User: The target is a glutaredoxin domain-containing protein from Bacillus: MNLVMFKTVMCPKCAVISKFLRDQGVTFAVVDAEKQQKLVENFQIMSVPTTILLADDETEIARTTGVNPVELMELIHRLREGEMSNV
The starting nanobody, numbered sequentially along its chain, is: QVQLQESGGGLVQSGGSLRLSCAASRNLSNVFYMGWYRQAPGNQRELVASIVSDRYTYYVDSVKGRFTISRDIAENTVYLQMNSLNPEDTAVYYCKGFWLEDDSADEYWGKGTQVTVSS

Predicted complex (target, then binder):
Amino acid sequence: MNLVMFKTVMCPKCAVISKFLRDQGVTFAVVDAEKQQKLVENFQIMSVPTTILLADDETEIARTTGVNPVELMELIHRLREGEMSNV
Amino acid sequence: QVQLQESGGGLVQSGGSLRLSCAASRNLSNVFYMGWYRQAPGNQRELVASIVSDRYTYYVDSVKGRFTISRDIAENTVYLQMNSLNPEDTAVYYCKGFWLEDDSADEYWGKGTQVTVSS
């Protein structure tokens, strides 16, 4: 499983999430929603930040938009459980 | 503005225990997360443990099984119980709090408390 955050260059809320994920030691990818429009269309991104938990085949498992602590922790918890099962 | 005040540091022999406390001036019921970080001389500050609500705790591998993070919402205090200390745990320990506002988040750090573990 992989965690991906859609962002723009000027996104204070995206910086909050990035900082939190790094503080938690969580590996995640960032996608520039202004440059990666095919990904934006494929995942139907309507706002940034949008953080998505992907399966290994890159299908979406779950998402959270904005800064929603409970939903974000649910994604992280699922990611960490998947990593423990694989190692 | 939030103030975080650490206490409970000191000098302890290897194998000993310490309990750190972090008193917060803001209500912990609304905090995004609280964490303990440490910085040894010449190193970058690193995460030791974090707690999000009463449901999610995280520990760096080097302290798993030895350290326990907890919080007391009624006293607005976060704790770090440190057992089986070794000299590699010697560092300044910092409390961190992360609260969300409407359009931003506010990160606050304590001033730190020294933990020194002698061999």

Expert: All structures and outcomes here come from computation, not from experiment.

User: What happens if the nanobody's Ser50 goes to Asn?

Expert: The replacement is predicted to be tolerated, with no gain, so the starting design remains the running best. Asn puts a larger polar group into CDR2, but neither version settles reliably on the target, which leaves no contacts to compare.

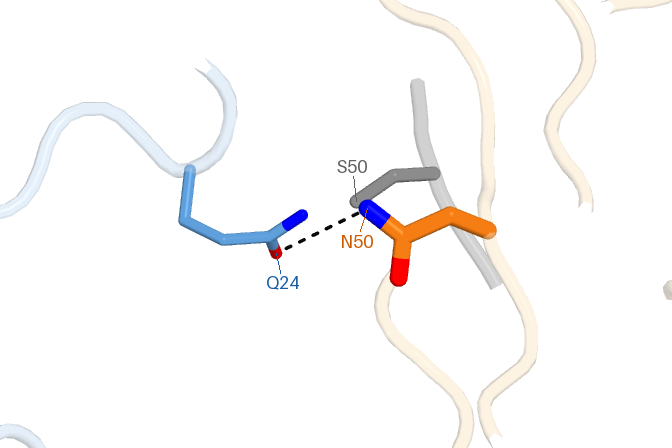
Ser50 to Asn is shown near target Gln24, with the old side chain gray, the new one orange and the target's residues blue. Throughout, dashed lines are the polar contacts of just the one model drawn; only those that persist from model to model count as bonds in the text.

User: And Tyr33 to Leu, in CDR1?

Expert: This too is predicted to be tolerated, and the running best stays. Leu gives up an aromatic ring and a hydroxyl, but with placement uncertain before and after, the tie says little about their value.

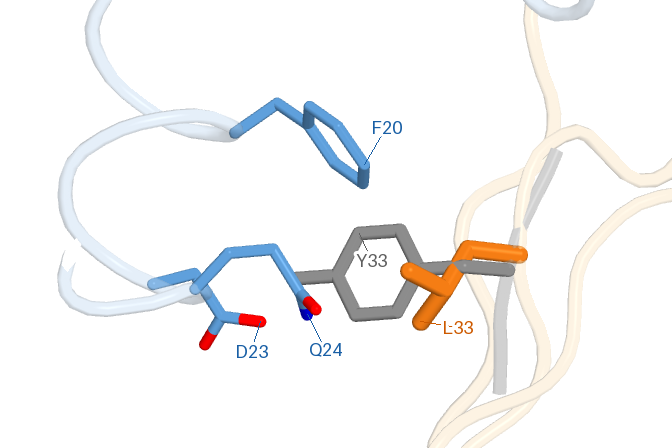
Tyr33 to Leu is shown with target Phe20, Asp23 and Gln24.

User: What about Leu100 to Ile, in CDR3?

Expert: The prediction is again neutral, so Leu stays. This mutant does take up a definite position, with Ile100 against the target's Val16 and Val67. Those are natural partners for a hydrophobic side chain, although the contact brings no overall advantage.

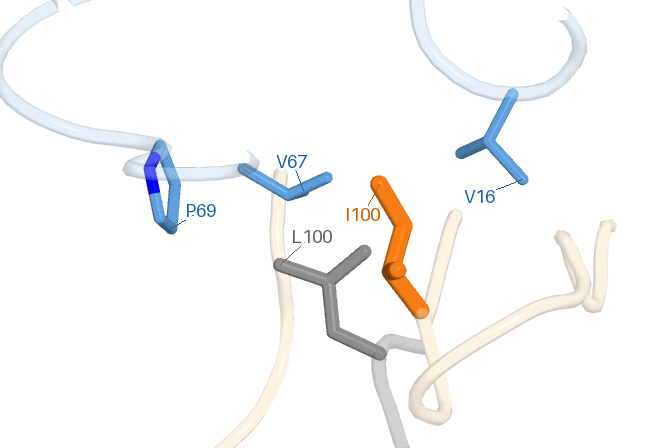
Leu100 to Ile is shown with target Val16, Val67 and Pro69.

User: How does Ser50 to Arg fare?

Expert: It is predicted to be damaging and is dropped. Since Asn was tolerated, Arg's length or charge may be the trouble, but there is no dependable model of the complex to confirm that.

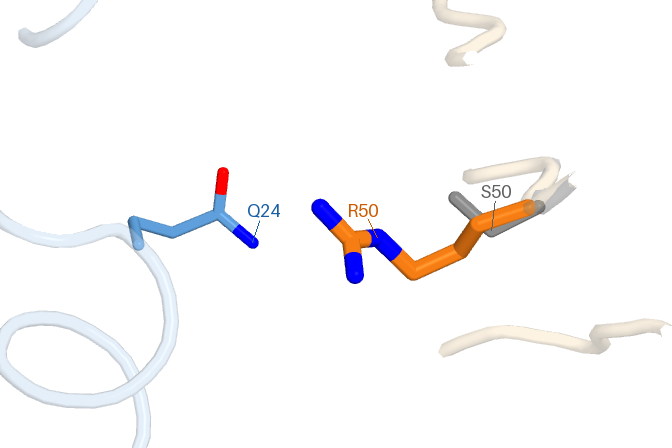
Ser50 to Arg is shown near target Gln24, with the old binder laid onto the new pose.

User: Suppose Tyr33 to Leu, Val52 to Met and Glu107 to Arg come together.

Expert: The combination is predicted to be damaging, and none of it is kept. Leu33 was neutral alone, so suspicion falls on the longer side chain at CDR2 position 52, the charge reversal in CDR3, or their interplay. The placement is too uncertain to decide.

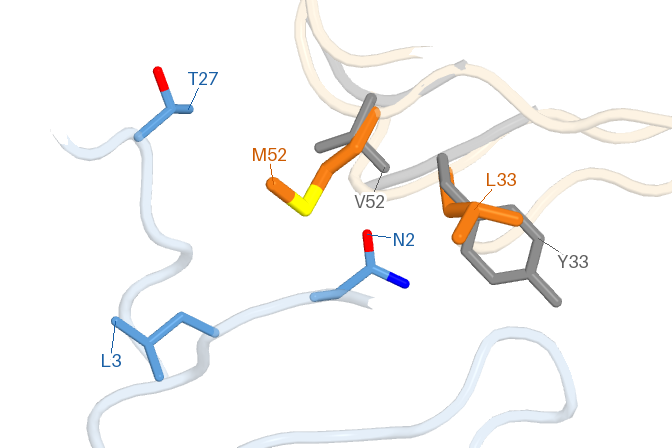
Val52 to Met and Tyr33 to Leu are shown with target Asn2, Leu3 and Thr27, with the old binder laid onto the new pose.

User: What does Phe32 to Val do?

Expert: A damaging effect is predicted, so Phe stays. Val offers CDR1 much less hydrophobic surface, which could matter, though neither design yields trustworthy contacts to explain the loss.

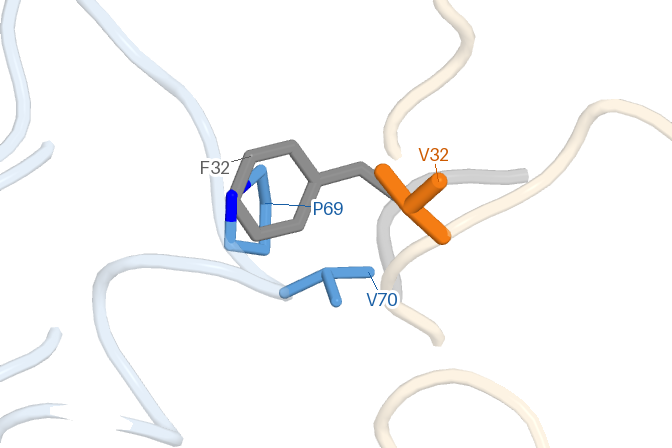
Phe32 to Val is shown with target Pro69 and Val70, with the old binder laid onto the new pose.

User: How about Tyr33 to Trp, Tyr56 to Gln and Ser104 to Phe?

Expert: This mutant is predicted to be damaging, leaving the starting design as the running best. It enlarges a ring in CDR1, swaps one for a polar amide in CDR2 and adds one in CDR3. With no settled binding mode, the blame cannot be divided.

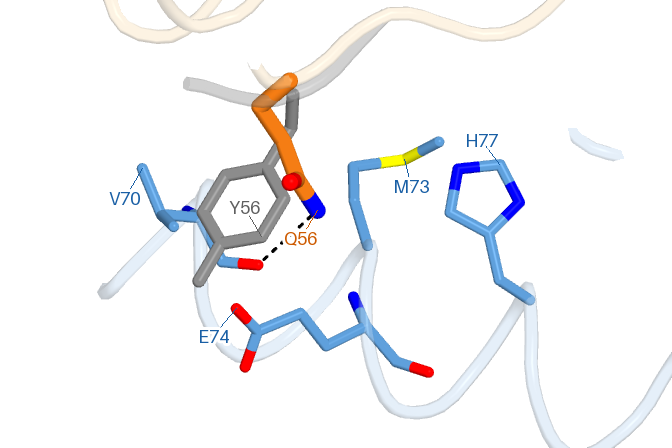
Tyr56 to Gln is shown with target Val70, Met73, Glu74 and His77, with the old binder laid onto the new pose.

User: What comes of Phe98 to Met, Ser104 to Tyr and Glu107 to Asp, all in CDR3?

Expert: Together they are predicted to be advantageous, and the mutant becomes the running best. Where the starting design had no clear placement, Met98 now lies against the target's Lys19, Asp107 forms a salt bridge with that lysine, and Tyr104 grazes target Val16.

Lysine has a hydrocarbon stem and a charged tip, so a flexible hydrophobic residue and an acid plausibly suit it as a pair. Asp107 also sits near the target's Asp23, a possible source of repulsion. No single replacement can claim the gain.

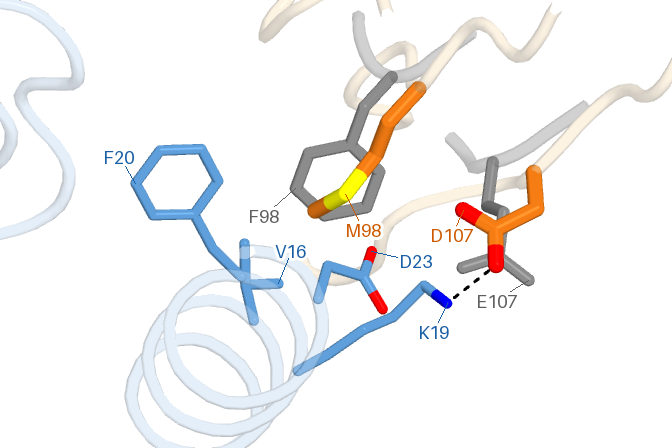
Phe98 to Met and Glu107 to Asp are shown with target Val16, Lys19, Phe20 and Asp23.

User: On that running best, what does Asp103 to Ser do?

Expert: It is predicted to be tolerated without improvement, so Asp stays. Asp103 only brushes the target's Pro12, Lys13 and Val16, and Ser still brushes the first two. The negative charge apparently contributes little, despite the nearby lysine.

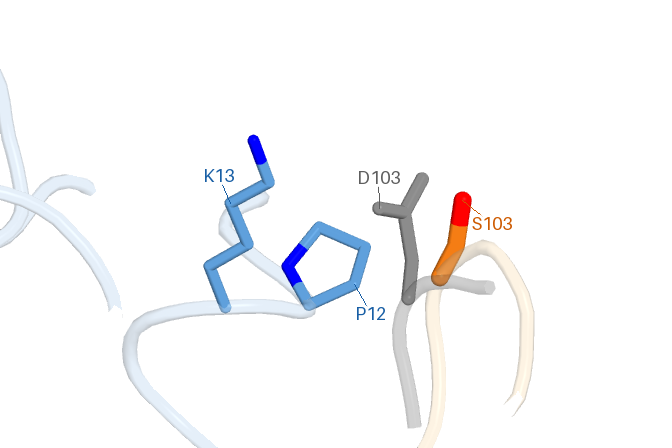
Asp103 to Ser is shown with target Pro12 and Lys13.

User: And Tyr56 to Leu, in CDR2?

Expert: This replacement is predicted to be advantageous and is carried forward. Leu rests on the same helical target residues as Tyr did: Val70, Met73 and Glu74. Beside it, the nanobody's Thr57 gains a backbone hydrogen bond to target His77 and its Tyr58 meets target Met73, while its Leu100 loses contact with target Val67. Perhaps a smaller hydrophobic side chain lets CDR2 settle closer to the helix.

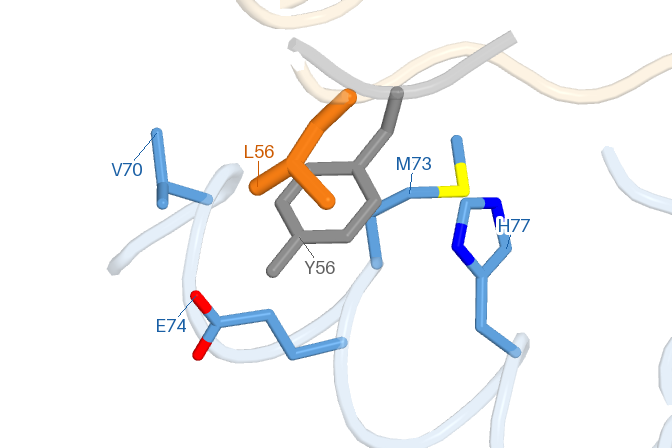
Tyr56 to Leu is shown with target Val70, Met73, Glu74 and His77.

User: What about its neighbor, Thr57 to Ile?

Expert: That is predicted to be damaging, and Thr is retained. The hydrogen bond to the target's His77 comes from the backbone and survives, so the contacts do not explain the loss. Thr's hydroxyl or smaller size may suit the local structure better.

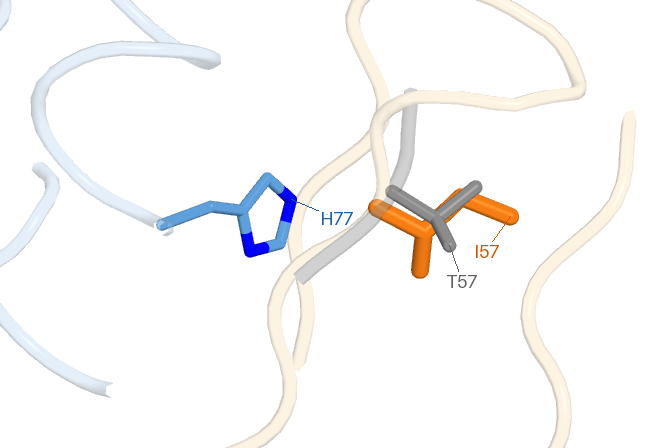
Thr57 to Ile is shown with target His77.

User: How does Ala105 to Val turn out?

Expert: The predicted effect is damaging, so Ala stays. In CDR3, Ala105 nestles against both Val16 and Lys19 of the target, whereas Val keeps only Val16. The branched side chain may be too bulky to sit close to the lysine.

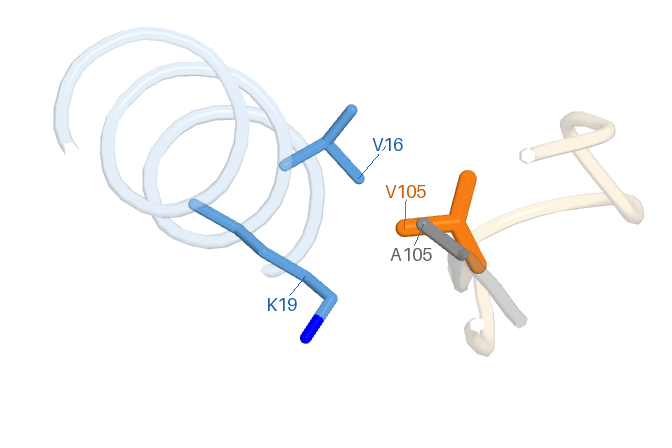
Ala105 to Val is shown with target Val16 and Lys19.

User: And Asp103 to Phe?

Expert: It is predicted to be tolerated, leaving the running best unchanged. Asp103 by now rests against the target's Pro12 and Lys13, while Phe just skims Pro12. With Asp, Ser and Phe all performing alike, this looks like a permissive edge of the interface.

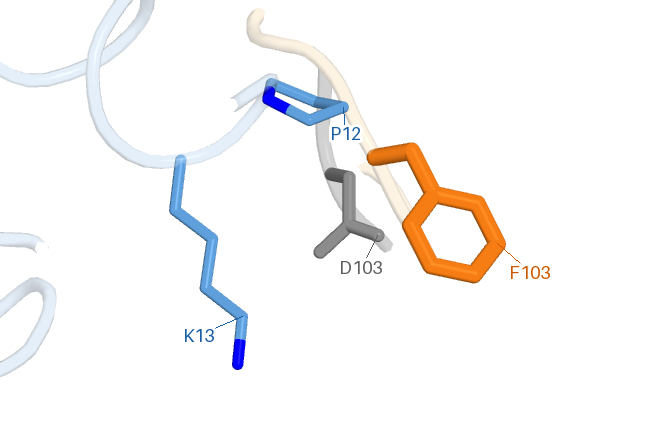
Asp103 to Phe is shown with target Pro12 and Lys13.

User: What if Leu56 goes to Met?

Expert: Met is predicted to be advantageous and enters the running best. It covers the same target residues, Val70, Met73 and Glu74, and the nanobody's Tyr58 picks up a contact with target His77. An unbranched, flexible chain may follow the helix surface more easily than Leu or Tyr.

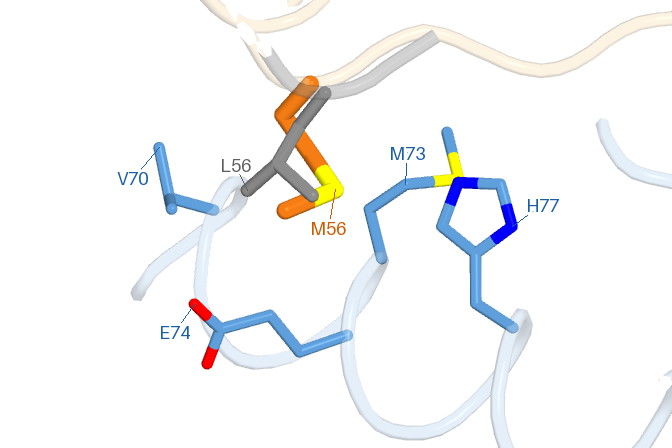
Leu56 to Met is shown with target Val70, Met73, Glu74 and His77.

User: What does Asp102 to Gly do in CDR3?

Expert: The mutant is predicted to be advantageous and becomes the running best. Neither Asp nor Gly holds a lasting contact with the target, so the effect is probably indirect. The nanobody's Asp103 gains packing on target Lys13 and its Tyr104 on target Pro12, while its Tyr58 loses target His77 and its Ala105 loses target Val16. Glycine's backbone freedom may let the loop reposition, though removing a charge could also matter.

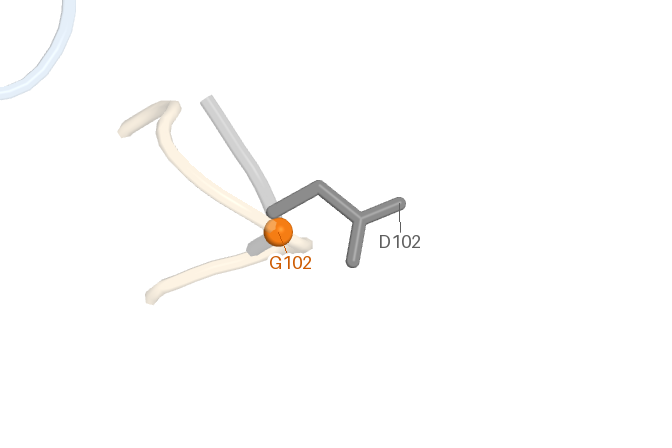
Asp102 to Gly is shown, with no target residue close enough to be drawn.

User: What about Tyr33 to His, Tyr58 to Trp and Asp107 to Asn together?

Expert: They are predicted to be severely damaging, and all are discarded. In the running best, Tyr33 lies against the target's Phe20 and Asp23 and hydrogen-bonds to the latter. Tyr58 rests on target Met73 and Ile76 and hydrogen-bonds to Arg80, while Asp107 pairs with target Lys19.

The mutant no longer has a reliable placement. Both tyrosine hydroxyls and the salt bridge's negative charge go at once, which likely outweighs any relief of repulsion from target Asp23. Their separate costs are unknown.

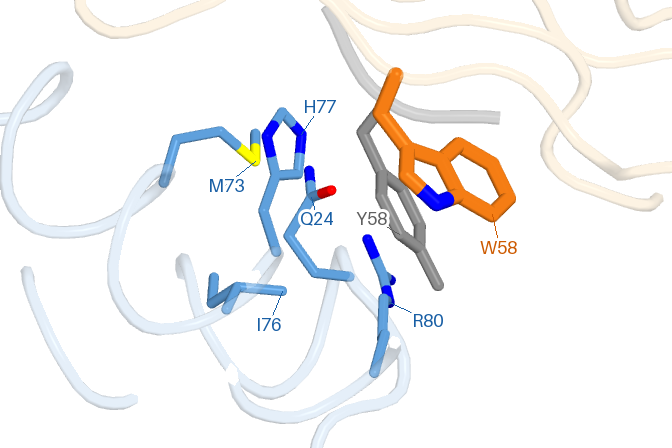
Tyr58 to Trp is shown with target Gln24, Met73, Ile76, His77 and Arg80.

User: And Tyr104 to Phe?

Expert: This is predicted to be tolerated, with no net benefit, so Tyr stays. Either ring rests on the target's Pro12, suggesting that the hydroxyl is dispensable. The nanobody's Met56 also picks up contact with target Val70, without changing the outcome.

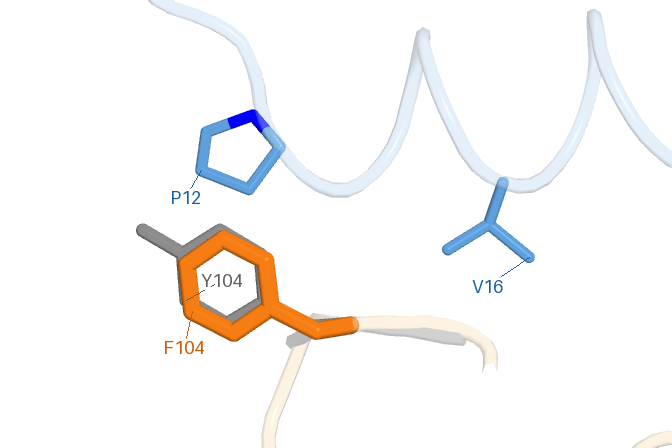
Tyr104 to Phe is shown with target Pro12 and Val16.

User: Which design is best overall?

Expert: It is the one carrying Tyr56 to Met, Phe98 to Met, Asp102 to Gly, Ser104 to Tyr and Glu107 to Asp. It is predicted to be far better than the start, although confidence in its interface is only moderate.

Its sequence is: QVQLQESGGGLVQSGGSLRLSCAASRNLSNVFYMGWYRQAPGNQRELVASIVSDRMTYYVDSVKGRFTISRDIAENTVYLQMNSLNPEDTAVYYCKGMWLEGDYADDYWGKGTQVTVSS

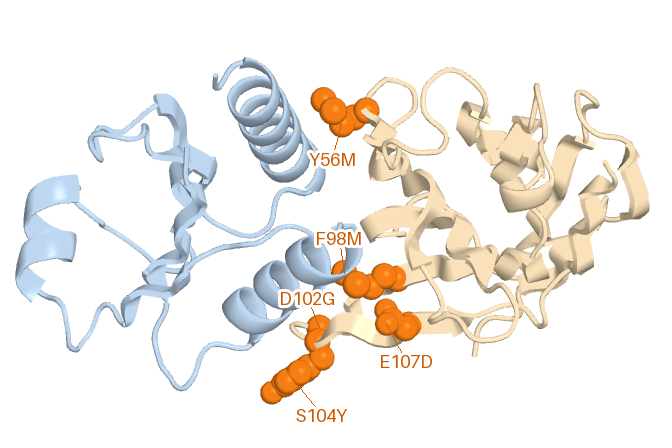
The whole final complex is shown, with the target pale blue, the binder pale orange and the side chains that differ from the start as orange spheres.

User: What does this target want from a binder?

Expert: The predictions favor hydrophobic cover over a largely helical surface, with polar partners around it. The nanobody's Phe32 lies on target Val16, Phe20, Val67 and Pro69, its Val52 on Phe20, Pro69, Val70 and Met73, and its Leu100 on Val16. Position 56 does best with flexible Met, against target Met73 and Glu74.

Around the target's Lys19, the favored design places Met98, a small Ala105 and an acidic Asp107. Its Tyr33 and Tyr58 combine packing with hydrogen bonds to target Asp23 and Arg80, respectively. Lys96 forms a salt bridge with target Asp23, despite lying near target Lys19, and the Thr57 backbone bonds to target His77. Ser50 hydrogen-bonds to target Gln24, which framework Leu47 also touches. Gly is preferred to Asp at 102, either Tyr or Phe serves at 104, and 103 is forgiving.

The predictions argue against shrinking Phe32 to Val, placing Arg at 50, Ile at 57 or Val at 105, and giving up Tyr33, Tyr58 and Asp107 together.